# Nanobody swaps against *Mycobacteroides abscessus* acylphosphatase

Target acylphosphatase: MSPEVRLSAWVHGHVQGVGFRWWVRSRALELGLTGYAANTRDGRVHVVARGTQVACEQLLATLNGGETPGRVDLVVDSWHEPGEPISGFSER

Starting nanobody (both chains are numbered sequentially): DVQLVESGGGLVQPGGSLRLSCAASESIFRFYSMAWYRQGPGEQRELVAVINTRGGTKYADSVKGRFTISRDNAKNMVYLLMSNLRPEDTAVYYCNRYDKEPWGQGTQVTVSS

The two are predicted to dock like this:
Amino acid sequence: MSPEVRLSAWVHGHVQGVGFRWWVRSRALELGLTGYAANTRDGRVHVVARGTQVACEQLLATLNGGETPGRVDLVVDSWHEPGEPISGFSER
Amino acid sequence: DVQLVESGGGLVQPGGSLRLSCAASESIFRFYSMAWYRQGPGEQRELVAVINTRGGTKYADSVKGRFTISRDNAKNMVYLLMSNLRPEDTAVYYCNRYDKEPWGQGTQVTVSS
């Protein structure tokens, strides 16, 4: 069994109202990740992804890669034990 | 298991400099983005600077160009180099893993002539 982790990424920039959460969900599903992408009241998007370390690192690299909708200024990442299982990957 | 100890505060004249230090437990340091916050008298705690696990940084507009956040992964330390200090920078400064419990005791910075 591959060890799983949970990535928590707070995305700063122009990331709300531009299709960012949909794009993140699409990339996460291609990587086999579960979790969610949620708008916050202060204009960030909170991305939570659960899966293998490699898949989560690939998602983080994609968030920083310059090809997202909108504009990403900084991704504030934290890494955790996997926690409760999450079904699917949702926009919130 | 989560321990955060801030130090380096003190009394300084306007225009002066201080370097704050934060010792973090190994269990949180390598896995978290880290941040400095401050809370002035009667004010809410505000984010001052953040550094992600890969060294990327972001600053509050009020300190941009004057403050520098850095991290030393070998020592599990986060620093805030504060330059050209102003009386408005007077506050208790806290380091944290980006707005998560628990908070440390903080370190007082007082800028006064």

All structures and binding changes here are computed predictions, unconfirmed by measurement.

## Step 1: p.Phe31Ser/p.Asn52Glu

Binder Phe31 (CDR1) packs against target Trp79, their backbones hydrogen-bonded, while binder Asn52 (CDR2) bonds to target Val75's backbone. Do these swaps increase predicted binding, decrease it or leave it unchanged?

They decrease it sharply, and no reliable pose emerges. Losing the ring or adding charge beside the target backbone could each be responsible.

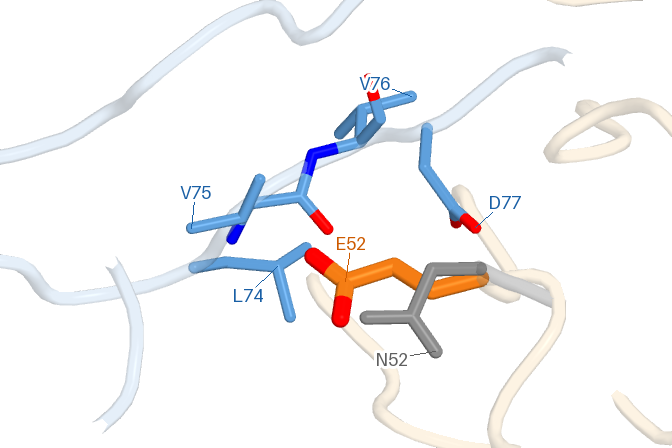
p.Asn52Glu overlaid on the earlier pose near target Leu74 to Asp77, with the old side chain gray, the new orange and target residues blue. The close-ups each come from a single predicted structure, whose polar contacts are dashed; a bond that most other predictions lack is treated as absent in the text.

## Step 2: p.Thr57Arg/p.Tyr98Asp

Binder Thr57 (CDR2) grazes target Leu74. Binder Tyr98 (CDR3) rests on target Trp10 and Val76 and hydrogen-bonds to His12 and Arg44. Is this variant predicted to bind better, worse or the same?

Far worse, with no dependable pose. Aspartate probably cannot replace tyrosine's reach and packing, though Arg57 may share the blame.

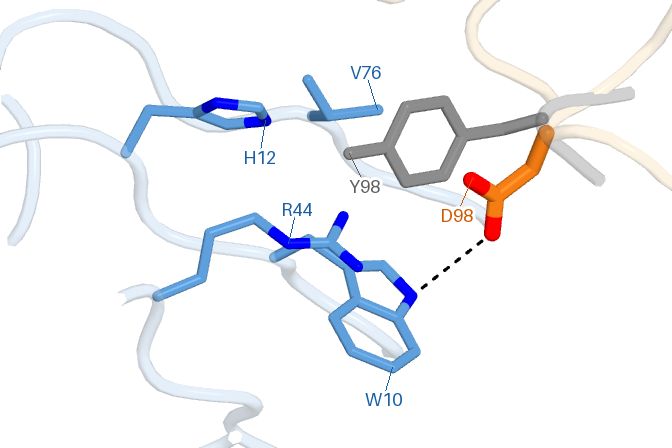
p.Tyr98Asp with target Trp10, His12, Arg44 and Val76.

## Step 3: p.Asn52Asp/p.Lys100Tyr

Binder Asn52 bonds to target Val75's backbone, while binder Lys100 (CDR3) has no lasting contact. Would predicted binding suffer?

Yes, severely, and the pose becomes uncertain. Aspartate lacks asparagine's hydrogen-bond donor, but this pairing cannot isolate the cause.

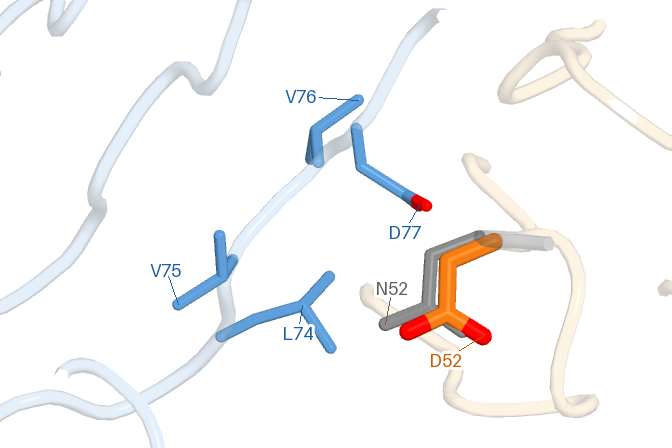
p.Asn52Asp overlaid on the earlier pose near target Leu74 to Asp77.

## Step 4: p.Gly56Ala/p.Asp99Glu

Binder Gly56 (CDR2) brushes target Leu74, and binder Asp99 (CDR3) makes no steady contact. Does predicted binding rise, fall or stay level?

It rises, making this the current lead. Glu99 forms a salt bridge with target Arg44, plausibly thanks to its extra methylene, while Ala56 still only brushes Leu74. Binder Lys58 gains packing on target Leu74, and binder Tyr32 loses its hydrogen bond to target His80. Neither swap is tested alone.

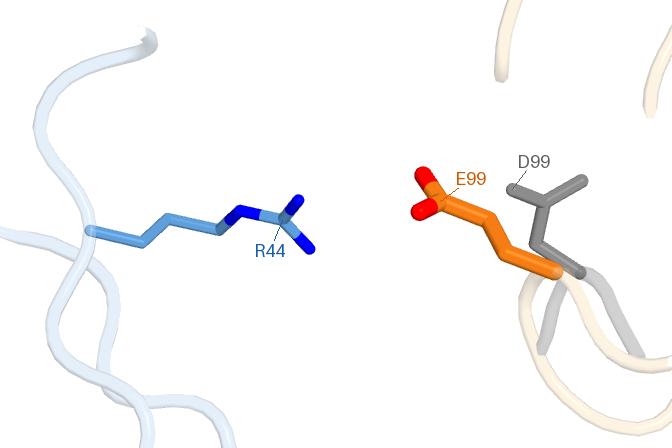
p.Asp99Glu with target Arg44.

## Step 5: p.Phe31Ile/p.Ser33Lys/p.Tyr98Glu

Binder Phe31 holds target Trp79, and binder Ser33 (CDR1) packs on target Val76 and hydrogen-bonds to Asp77's backbone and side chain. Binder Tyr98 spans target Trp10, His12, Arg44 and Val76. Is the variant better, worse or the same as the current lead?

Much worse in the prediction, without a trustworthy pose. Two rings vanish and a long side chain enters a probably tight spot, so the causes are inseparable.

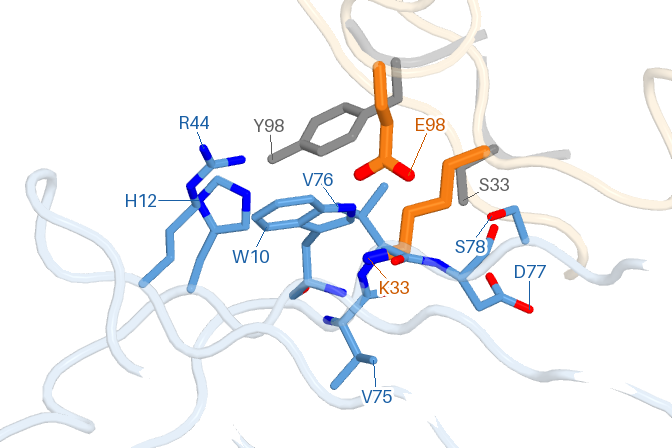
p.Tyr98Glu and p.Ser33Lys overlaid on the earlier pose near target Trp10, His12, Arg44 and Val75 to Ser78.

## Step 6: p.Ser33Asn/p.Lys58Ala

Binder Ser33 grips target Val76 and Asp77, and binder Lys58 (CDR2) lies against target His12 and Leu74. Would these swaps harm modelled binding?

Yes, greatly. Ala58 keeps both partners, but Asn33 retains only Val76 packing and a bond to Asp77's backbone. Binder Phe31 releases target Trp79 and binder Tyr32 leaves target His80, although binder Glu99 gains packing on target Trp10. The bulkier asparagine may push CDR1 away.

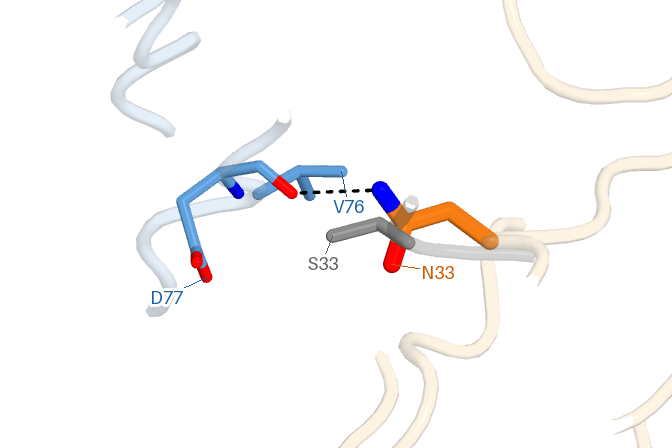
p.Ser33Asn with target Val76 and Asp77.

## Step 7: p.Lys58Leu

Binder Lys58 packs on target His12 and Leu74 without a salt bridge. Is computed binding increased, decreased or unchanged?

Increased, and this becomes the current lead. Leu58 keeps the same partners, so this largely nonpolar patch probably prefers a branched hydrocarbon to a flexible, charged chain.

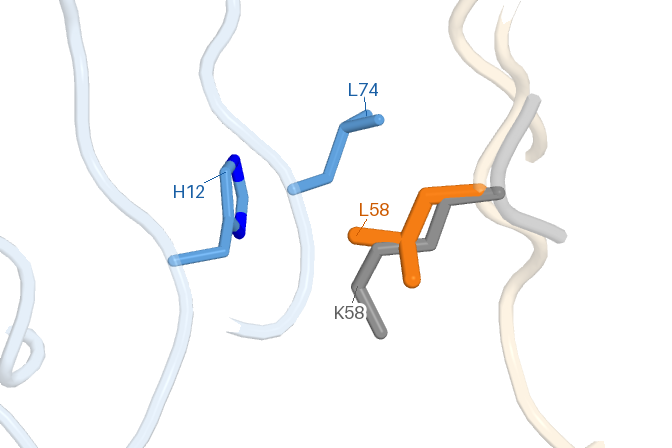
p.Lys58Leu with target His12 and Leu74.

## Step 8: p.Asn52Asp

Binder Asn52 still bonds to target Val75's backbone. Is aspartate alone predicted to be better, worse or the same?

Far worse, with no credible pose. This swap suffices by itself, and it fits steps 1 and 3: a carboxylate cannot donate to a backbone carbonyl and may be repelled by nearby target Asp77.

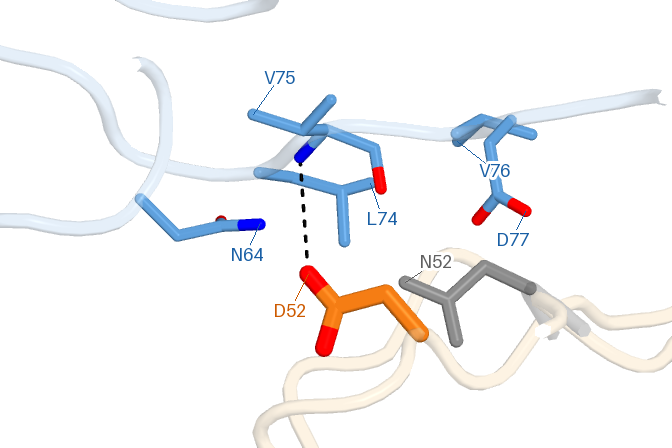
p.Asn52Asp with target Asn64 and Leu74 to Asp77.

## Step 9: p.Phe29Leu

Binder Phe29 (CDR1) has no persistent target contact. Would predicted binding suffer with leucine?

No, it holds about steady, and the current lead stays. Leu29 likewise makes no steady contact, which probably explains the tolerance. Binder Ser33 gains a backbone hydrogen bond to target Ser78 without evident benefit.

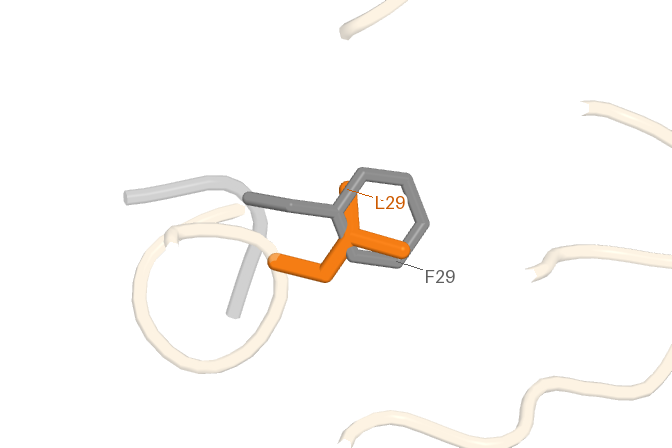
p.Phe29Leu, with no target residue near enough to draw.

## Step 10: p.Phe29Leu/p.Ala56Gly/p.Lys100Glu

Binder Phe29 and Lys100 lack steady contacts, and binder Ala56 skims target Leu74. Does predicted binding go up, go down or stay put?

It goes up, and all three swaps enter the current lead. Leu29 remains uninvolved, Gly56 skims Leu74 and Glu100 just reaches target His80. Binder Glu99 now packs on target Trp10, while binder Ser33 trades its bond to target Asp77's side chain for one to Ser78. These contacts do not clearly explain the gain, though restoring Gly56 suggests Glu99 mattered more in step 4.

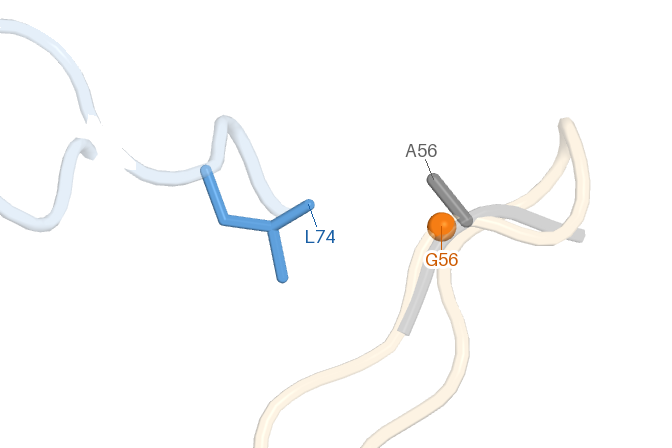
p.Ala56Gly with target Leu74.

## Step 11: p.Thr53Arg

Binder Thr53 (CDR2) packs on target Asp77 and hydrogen-bonds to it through backbone and side chain. Is arginine better, worse or the same for modelled binding?

Worse. Arg53 forms a salt bridge with Asp77 and packs on it and target Trp79, and binder Tyr32 gains packing on target Ser78. However, threonine's hydrogen bonds disappear, as does binder Phe31's packing on Trp79. Charge pairing apparently cannot repay the lost fit.

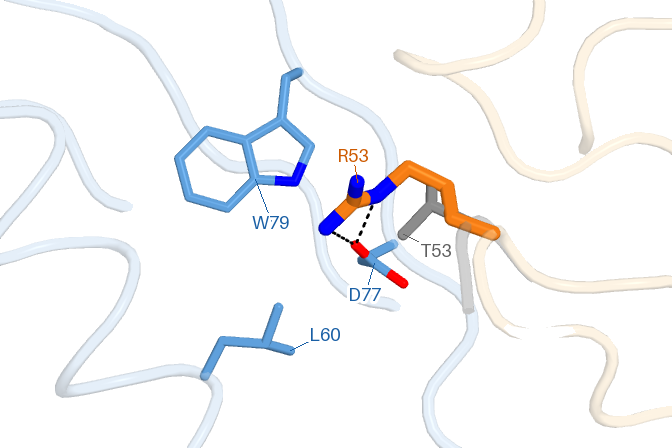
p.Thr53Arg with target Leu60, Asp77 and Trp79.

## Step 12: p.Thr53Ser/p.Glu99Asp

Binder Thr53 anchors target Asp77, and binder Glu99 pairs with target Arg44 and packs on Trp10. Would shortening both hurt predicted binding?

Yes, badly. Ser53 hardly reaches Asp77, Asp99 loses the salt bridge and only grazes Trp10, and binder Ser33 loses its bond to target Ser78. Threonine's methyl and glutamate's length may both matter.

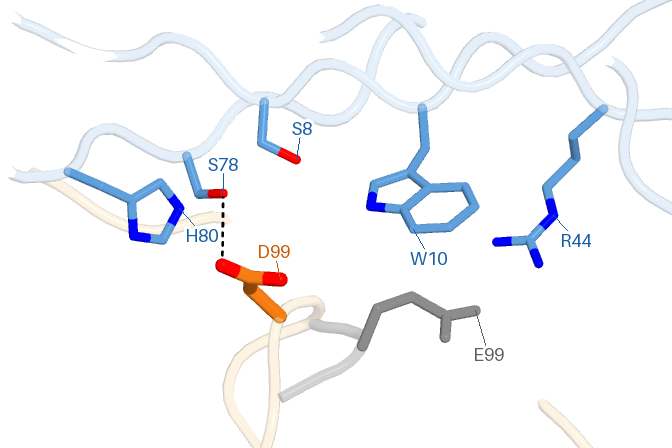
p.Glu99Asp with target Trp10, Arg44 and nearby Ser8, Ser78 and His80.

## Step 13: p.Thr53Tyr

Binder Thr53 sits closely on target Asp77. Does tyrosine increase computed binding, decrease it or leave it alone?

It decreases it greatly. Tyr53 packs on Asp77 and hydrogen-bonds to it and target Trp79, but binder Phe31 loses Trp79 entirely and binder Tyr32 loses target His80. As with arginine, bulk seems to displace CDR1.

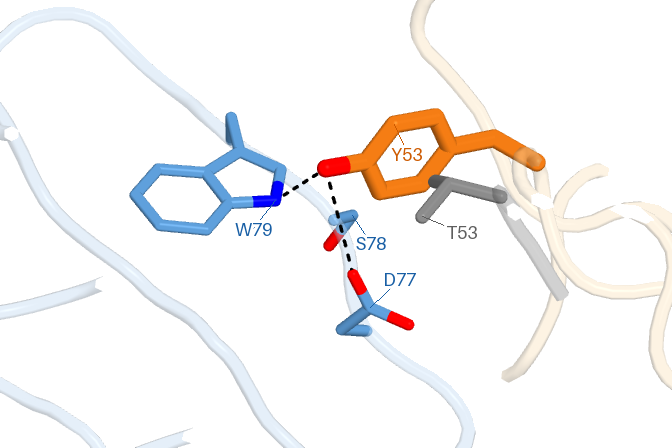
p.Thr53Tyr with target Asp77, Ser78 and Trp79.

## Step 14: p.Thr53Ala/p.Glu99Ser

Binder Thr53 bonds to target Asp77, while binder Glu99 engages target Arg44 and Trp10. Is this variant expected to bind better, worse or the same?

Far worse, with no convincing pose. Removing both the hydroxyl and the carboxylate probably loosens separate anchors.

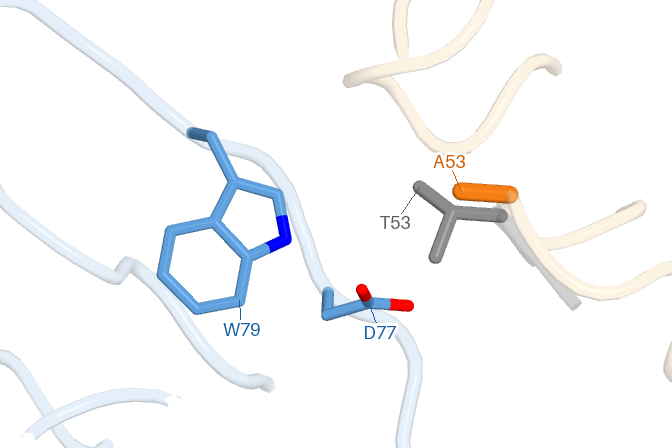
p.Thr53Ala overlaid on the earlier pose near target Asp77 and Trp79.

## Step 15: p.Val50Leu

Binder Val50 (CDR2) packs against target Val76. Would leucine weaken predicted binding?

No, it stays about level, and the current lead keeps valine. Leu50 also packs on Val76, suggesting room for another carbon but no reward for it.

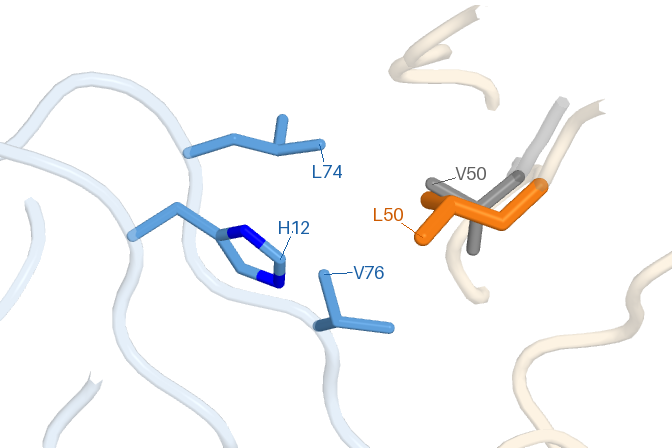
p.Val50Leu with target His12, Leu74 and Val76.

## Step 16: p.Thr53His/p.Thr57Gly

Binder Thr53 holds target Asp77, and binder Thr57 lightly touches target Leu74. Is predicted binding increased, decreased or unchanged?

Heavily decreased, and no pose is secure. Histidine may crowd the site like the other large replacements, while glycine could loosen CDR2.

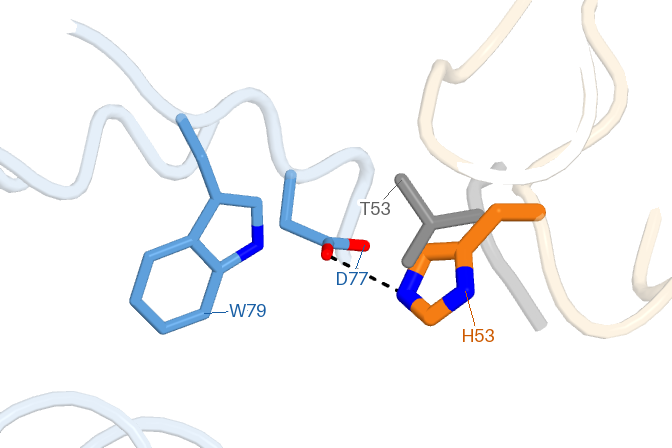
p.Thr53His with target Asp77 and Trp79.

## What this target wants from a binder

The best design comes from step 10 and carries p.Phe29Leu/p.Lys58Leu/p.Asp99Glu/p.Lys100Glu. It is predicted to bind far better than the start, with a confidently modelled interface.

Final nanobody: DVQLVESGGGLVQPGGSLRLSCAASESILRFYSMAWYRQGPGEQRELVAVINTRGGTLYADSVKGRFTISRDNAKNMVYLLMSNLRPEDTAVYYCNRYEEEPWGQGTQVTVSS

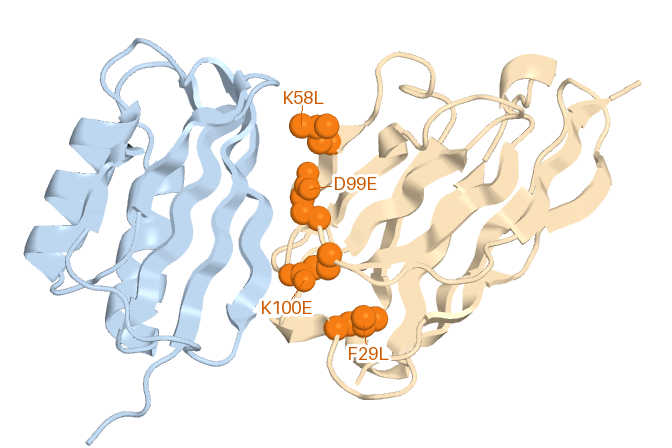
The final complex, with the target pale blue, the binder pale orange and side chains differing from the start as orange spheres.

The predictions favor a close fit along the target strand from Leu74 to His80. Small polar binder residues carry the hydrogen bonding: Asn52 to target Val75, Thr53 to Asp77, and Ser33 to Asp77 and Ser78. Binder aromatics Phe31 and Tyr32 cover target Trp79 and His80.

Nonpolar side chains suit binder position 50 (valine or leucine, on target Val76) and position 58 (leucine, on target His12 and Leu74). Binder Tyr98 combines packing with hydrogen bonds across the strands, and Glu99 supplies an acid long enough to reach target Arg44.

The predictions most clearly disfavor acid at binder position 52 and bulk at 53. Enlarging Ser33, shrinking Thr53 or Glu99, and replacing Phe31 or Tyr98 also look risky, though those swaps are tested only in combination.